Scientist: The target is the Activator of Hsp90 ATPase homologue 1/2-like C-terminal domain-containing protein from an unclassified Imperialibacter.

Target sequence: METRDLHHKVILKTGPNQAYEAILDPKKHSDFTDSPAENDGKVGGEHSAFDGYCFGENVELSYGKRIVQTWQADEDGWPEDHFSRVIYEFTAVPGGTLLTFKQLGVPEEVADSIDQGWIDYYWEPLKAYFED

Starting minibinder: STVSLDEAKKYIDDNVKDESKALAKAMAEEMVKKEVPAATIEGVLKVVAGKGVTLLGFAVTDEFVAIHVIQNGKNKIYVRFPQEDGSYEKLVQ

The two are predicted to dock like this:
Amino acid sequence: METRDLHHKVILKTGPNQAYEAILDPKKHSDFTDSPAENDGKVGGEHSAFDGYCFGENVELSYGKRIVQTWQADEDGWPEDHFSRVIYEFTAVPGGTLLTFKQLGVPEEVADSIDQGWIDYYWEPLKAYFED
Amino acid sequence: STVSLDEAKKYIDDNVKDESKALAKAMAEEMVKKEVPAATIEGVLKVVAGKGVTLLGFAVTDEFVAIHVIQNGKNKIYVRFPQEDGSYEKLVQ
Repeated sequence: METRDLHHKVILKTGPNQAYEAILDPKKHSDFTDSPAENDGKVGGEHSAFDGYCFGENVELSYGKRIVQTWQADEDGWPEDHFSRVIYEFTAVPGGTLLTFKQLGVPEEVADSIDQGWIDYYWEPLKAYFED
Repeated sequence: STVSLDEAKKYIDDNVKDESKALAKAMAEEMVKKEVPAATIEGVLKVVAGKGVTLLGFAVTDEFVAIHVIQNGKNKIYVRFPQEDGSYEKLVQ
């Protein structure tokens, strides 16, 4: 199966810890996405968002610095036995945080849709969530 | 493909508001010291020289140059990635 890697950078007007918590804390995640999210907050534990549309496992949790998860979406063209890997890195910058995002191994068939979905359903809402 | 420190300081003296000059010069010193590409130095200094812009802070790293300004009464963060091919989203506030 052909795959593609996704790369995004996002500037957030909040500190790295607050950006980290927005991704990992299911209440905060639900608030900015306006959709149900779950996360047990433990390495090897499960995460889900958009009422189970996407899900996986927490692989690495380094508070305020990095989150690594397996990740798949309930999409035609995404095999049920295939997980991509998502990496969130949080870097302090003057006035806020640089969020560096990578997603490795996205099925090519859905890669454009998944790429745009991150922008529309995560990054734009997340930027709005931290706007003054 | 570089900017001399003297050129950067002259540009700052000519174009950046008085209250931002000292911090802008410190930033230029770091960018030149870290061999930030000329295009990035010029782009960053052009933002700092913008009308009504006050420079509040900066960071110069091996991966990026970031500045925090007040522009038209609003906080704005600009980030430049000198080693990138331009494929990344960047937000200006």

Colleague: All structures and effects on binding here are computational predictions, not measurements.

Scientist: What does Glu84His do, in a loop of the binder?

Colleague: The modelled interaction gets much weaker. Glu84 forms a salt bridge with target Lys9, which a mostly neutral histidine is unlikely to reproduce. The variant cannot be placed reliably on the target, though, so the cause is uncertain.

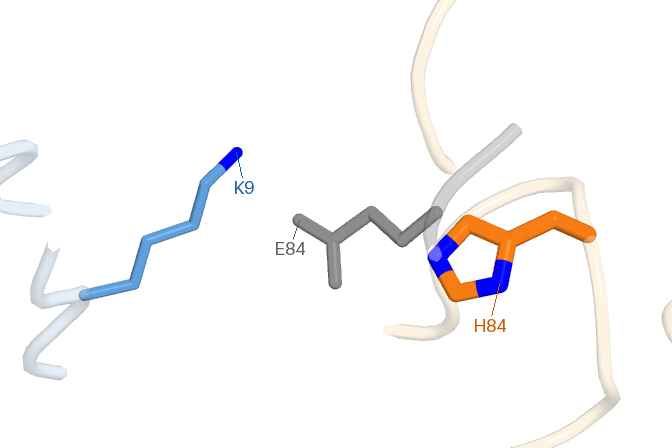
Glu84His overlaid on the earlier design's pose near target Lys9, with the old side chain gray, the new one orange and the target residue blue. In every panel, a dashed line is a polar contact in that particular model; the discussion ignores those that don't recur across predictions.

Scientist: And Lys17Glu + Met27Leu, in a loop and the second helix?

Colleague: The modelled interface improves, and this becomes the parent sequence. Neither position touches the target consistently, before or after. Elsewhere, binder Gln93 gains contact with target Lys127, while the Glu84 salt bridge disappears, suggesting it is dispensable. The benefit may be indirect, and neither replacement can be credited alone.

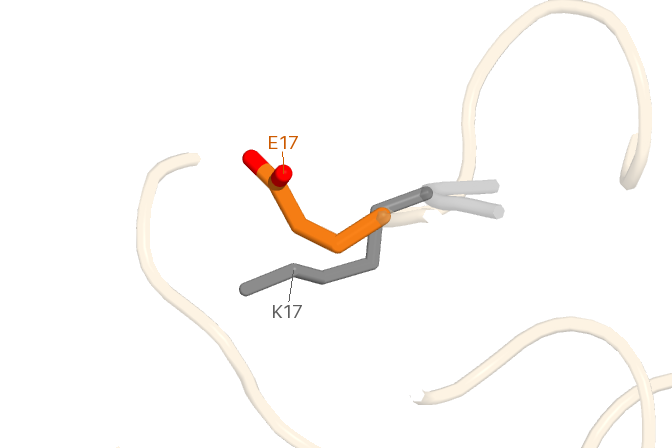
Lys17Glu, with no target residue near enough to draw.

Scientist: What about Phe64Tyr, in a binder loop?

Colleague: It is predicted to destabilize the complex. Phenylalanine rests against target Thr91, Val93 and Leu98; tyrosine loses Thr91. Binder Gln93 also leaves target Lys13 and Lys127, although binder Val92 gains a backbone hydrogen bond with target Lys9. The added hydroxyl may sit poorly on this largely nonpolar patch.

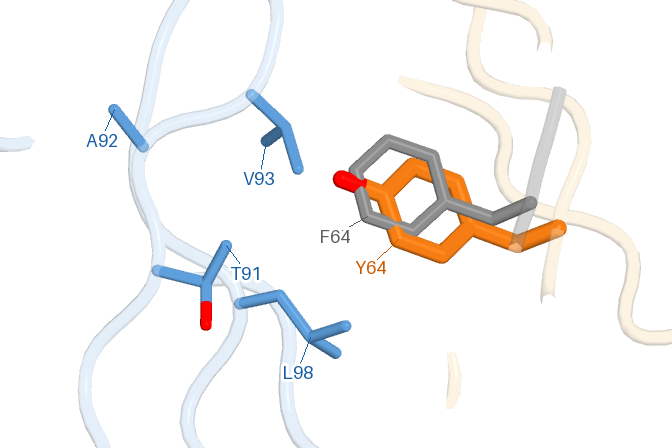
Phe64Tyr beside target Thr91, Ala92, Val93 and Leu98.

Scientist: How does His68Asn fare, on the second strand?

Colleague: The modelled interaction gets stronger, so Asn68 joins the parent sequence. Histidine lies against target Pro94 and Gly95, whereas asparagine keeps only Pro94. A smaller side chain may fit this target loop more comfortably, but no new contact explains the gain.

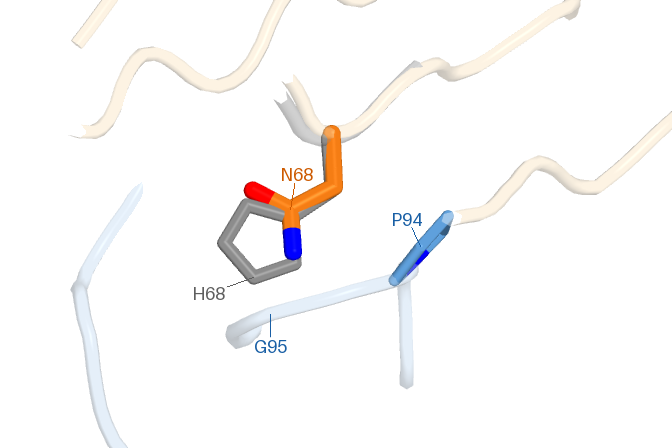
His68Asn next to target Pro94 and Gly95.

Scientist: What happens with Ala66Ser + Gln93Asp, on the second and fourth strands?

Colleague: The modelled interface deteriorates sharply. Ala66 sits against target Val93 and Pro94, which serine only grazes. Gln93 lies along target Ile11, Lys13 and Lys127 and hydrogen-bonds to Glu131; aspartate merely brushes Ile11. Serine adds polarity at a nonpolar spot, and the shorter, negative aspartate may be repelled by Glu131. Either or both could be responsible.

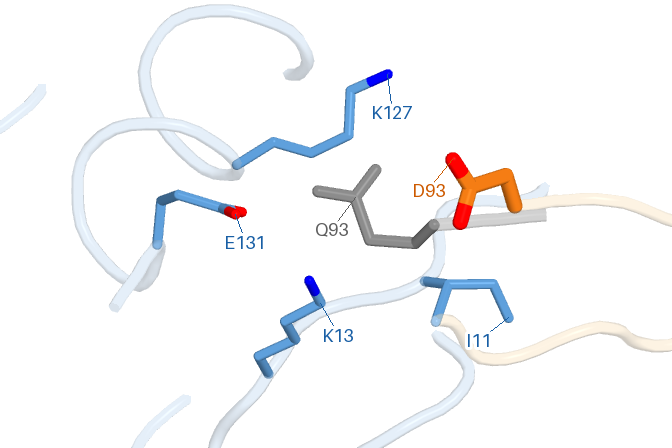
Gln93Asp among target Ile11, Lys13, Lys127 and Glu131.

Scientist: Back in the loop, what does Phe64Val do?

Colleague: It weakens the modelled interaction. Where the ring covers target Thr91, Val93 and Leu98, valine makes only glancing contact with Leu98. It is hydrophobic, but probably too short to span the patch.

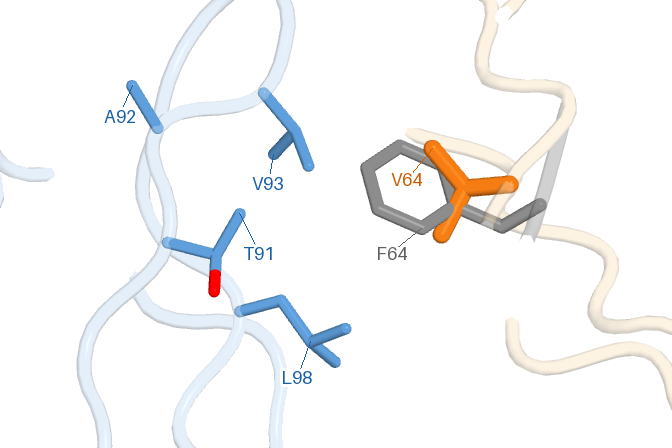
Phe64Val with target Thr91, Ala92, Val93 and Leu98.

Scientist: And Gly57Phe + Ala66Leu, on the first and second strands?

Colleague: The pair is predicted to destabilize the complex severely. In the parent sequence, Gly57 skims target Pro94, and Ala66 meets Val93 and Pro94. The variant has no trustworthy bound arrangement. Crowding against the target loop is plausible, though the two effects cannot be separated.

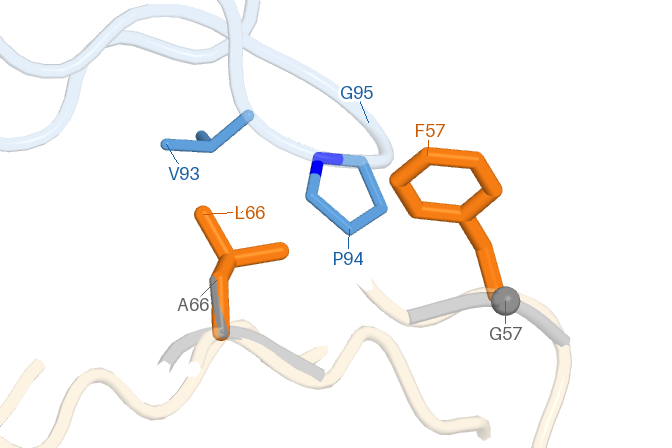
Gly57Phe + Ala66Leu overlaid on the earlier design's pose, near target Val93, Pro94 and Gly95.

Scientist: What about Val79Thr, on the third strand?

Colleague: The modelled interaction becomes far weaker. Val79 presses against target Ile11, and with threonine the binder's placement becomes uncertain. The side chains are similar in shape, so the likely problem is a hydroxyl replacing a methyl in a hydrophobic contact.

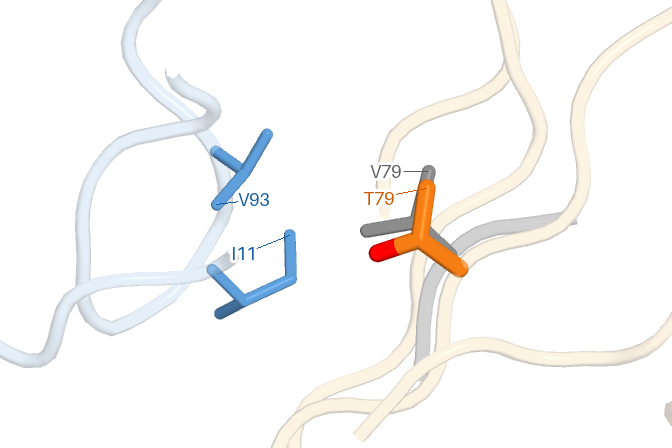
Val79Thr near target Ile11 and Val93.

Scientist: What does Lys90Val do, on the fourth strand?

Colleague: It is predicted to stabilize the complex and is carried into the parent sequence. Neither residue makes lasting contact with the target, so contacts do not explain this. Valine favors strands and might steady the one bearing binder Leu91 and Gln93.

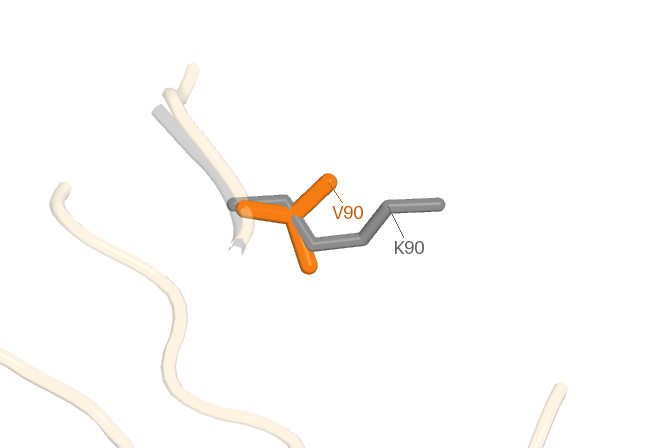
Lys90Val, with no target residue close enough to show.

Scientist: And Asn75Phe, on the third strand?

Colleague: The modelled interface deteriorates. The backbone hydrogen bond to target Lys13 survives, and binder Asn68 gains contact with target Gly95, so the contacts offer no clear reason. The ring finds no packing partner on the target and may simply add exposed hydrophobic surface.

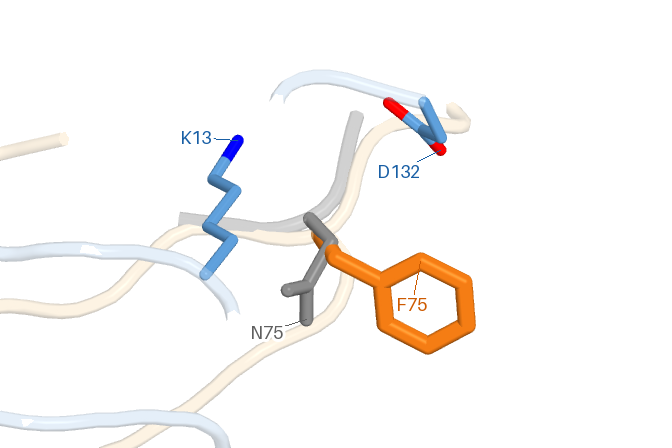
Asn75Phe beside target Lys13 and Asp132.

Scientist: How does Ala66Ile fare, on the second strand?

Colleague: The modelled interaction gets much weaker. Alanine touches target Val93 in the current parent sequence. Isoleucine reaches Pro94 too, but binder Phe64 loses target Thr91 and Val93. The branched side chain may wedge the surfaces apart at the ring's expense.

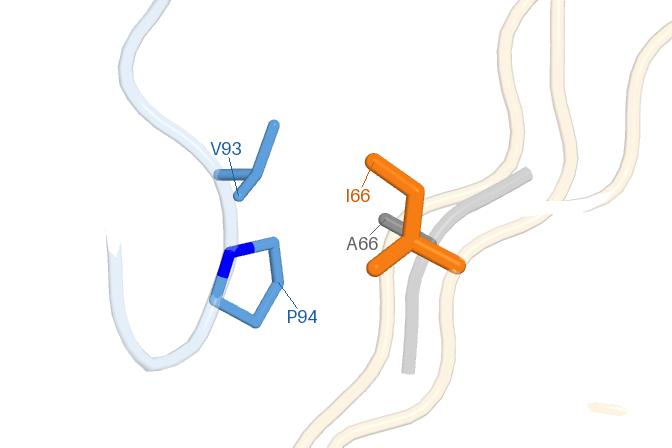
Ala66Ile against target Val93 and Pro94.

Scientist: What about Ala59Phe, on the first strand?

Colleague: That is predicted to destabilize the complex greatly. Both residues contact target Pro94, so there is no change of partner to explain it. My inference is that the space beside the proline suits a methyl group better than a ring.

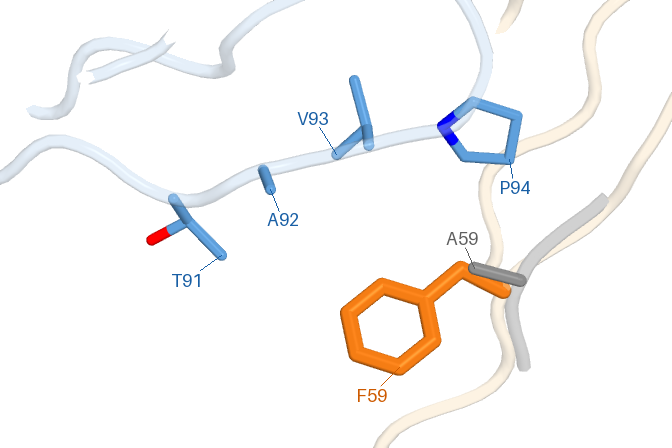
Ala59Phe with target Thr91, Ala92, Val93 and Pro94.

Scientist: And Gln93Lys, at the binder's C-terminus?

Colleague: The modelled interaction weakens. Lysine keeps the packing against target Ile11, Lys13 and Lys127, and binder Ile77 gains contact with Lys13, but the hydrogen bond to target Glu131 is lost. Although a positive charge might seem suited to that glutamate, the neighboring target lysines may repel it.

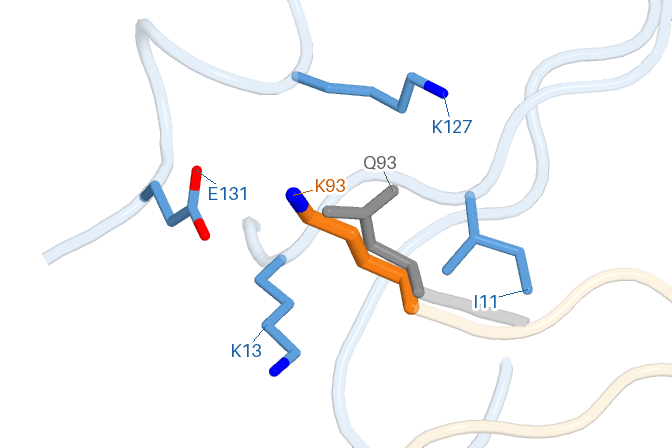
Gln93Lys among target Ile11, Lys13, Lys127 and Glu131.

Scientist: What happens with Phe64Ile + Val79Leu, in the loop and third strand?

Colleague: The modelled interface deteriorates. Leu79 keeps target Ile11 and extends to Val93 and Leu98, while binder Leu91 picks up target Val10. However, Ile64 gives up the ring's packing for a faint touch on target Val93, and binder Ala66 loses that residue. The new contacts apparently fail to compensate, though neither replacement is isolated here.

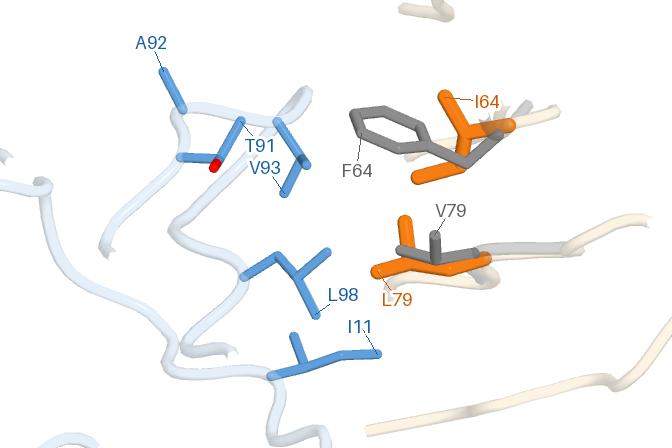
Phe64Ile + Val79Leu near target Ile11, Thr91, Val93 and Leu98.

Scientist: What does Phe64Arg do at that loop position?

Colleague: It makes the modelled interaction far weaker. No dependable binding arrangement emerges. Replacing the ring on target Thr91, Val93 and Leu98 with a flexible, charged side chain probably sacrifices both shape and hydrophobic contact.

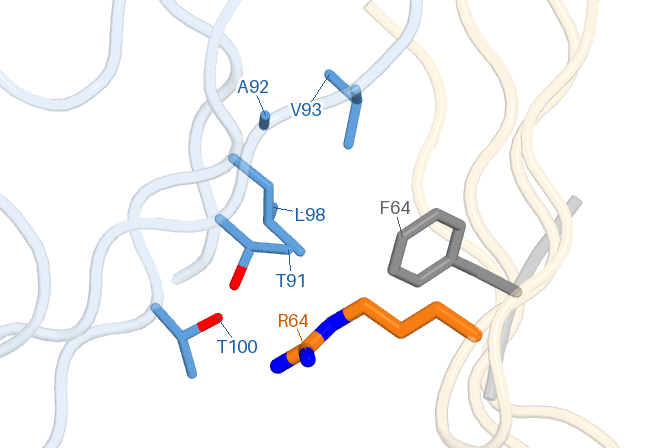
Phe64Arg with target Thr91, Val93, Leu98 and Thr100.

Scientist: How about Gly57Ser, on the first strand?

Colleague: It is predicted to destabilize the complex. Glycine just reaches target Pro94, and serine lightly touches Pro94 and Gly95. Meanwhile, binder Phe64 loses target Leu98, and binder Ala66 loses target Val93. Even a small side chain here may shift how the sheet sits.

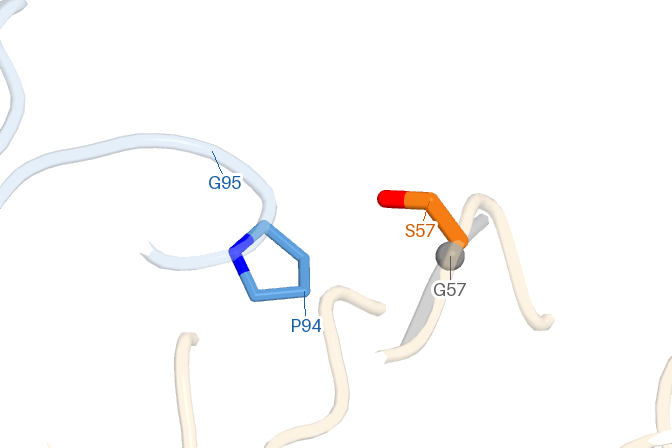
Gly57Ser next to target Pro94 and Gly95.

Scientist: And Ala66Thr, on the second strand?

Colleague: The modelled interface deteriorates badly. Threonine keeps alanine's contact with target Val93 and adds Pro94, as isoleucine does. Touching more of the target evidently need not help; the site seems too tight for anything larger than alanine.

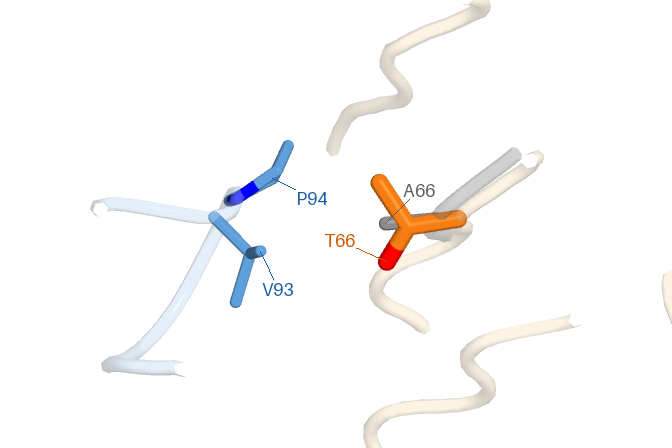
Ala66Thr against target Val93 and Pro94.

Scientist: Which design comes out best overall?

Colleague: The one carrying Lys17Glu + Met27Leu + His68Asn + Lys90Val. Its modelled interaction is much stronger than the starting design's, and its interface is predicted with confidence.

Its sequence is: STVSLDEAKKYIDDNVEDESKALAKALAEEMVKKEVPAATIEGVLKVVAGKGVTLLGFAVTDEFVAINVIQNGKNKIYVRFPQEDGSYEVLVQ

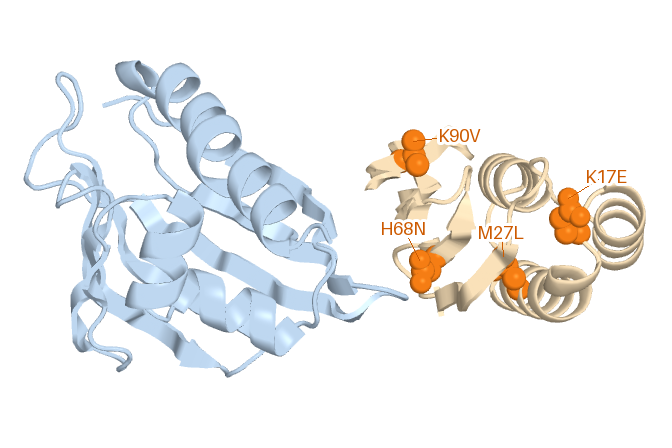
The final complex, with the target pale blue, the binder pale orange and side chains that differ from the start as orange spheres.

Scientist: So what does this target want from a binder?

Colleague: The predictions favor a close-fitting, mostly hydrophobic sheet. Binder Phe64 covers target Thr91, Val93 and Leu98, while binder Ile77, Val79, Phe81 and Leu91 together cover target Lys9, Ile11 and Leu98. Facing target Val93 and Pro94, the binder does best with small Gly57, Ala59 and Ala66 and a compact, polar Asn68. Neutral amides are favored at binder Asn75, with its backbone hydrogen bond to target Lys13, and at Gln93, which hydrogen-bonds to target Glu131. Away from the contacts, the predictions support keeping binder Val90 and the Glu17 and Leu27 pair.

On the binder, they argue against added bulk at 57, 59 or 66, a smaller or more polar residue at 64, a hydroxyl at 79, phenylalanine at 75, histidine at 84 and probably either side-chain charge at 93.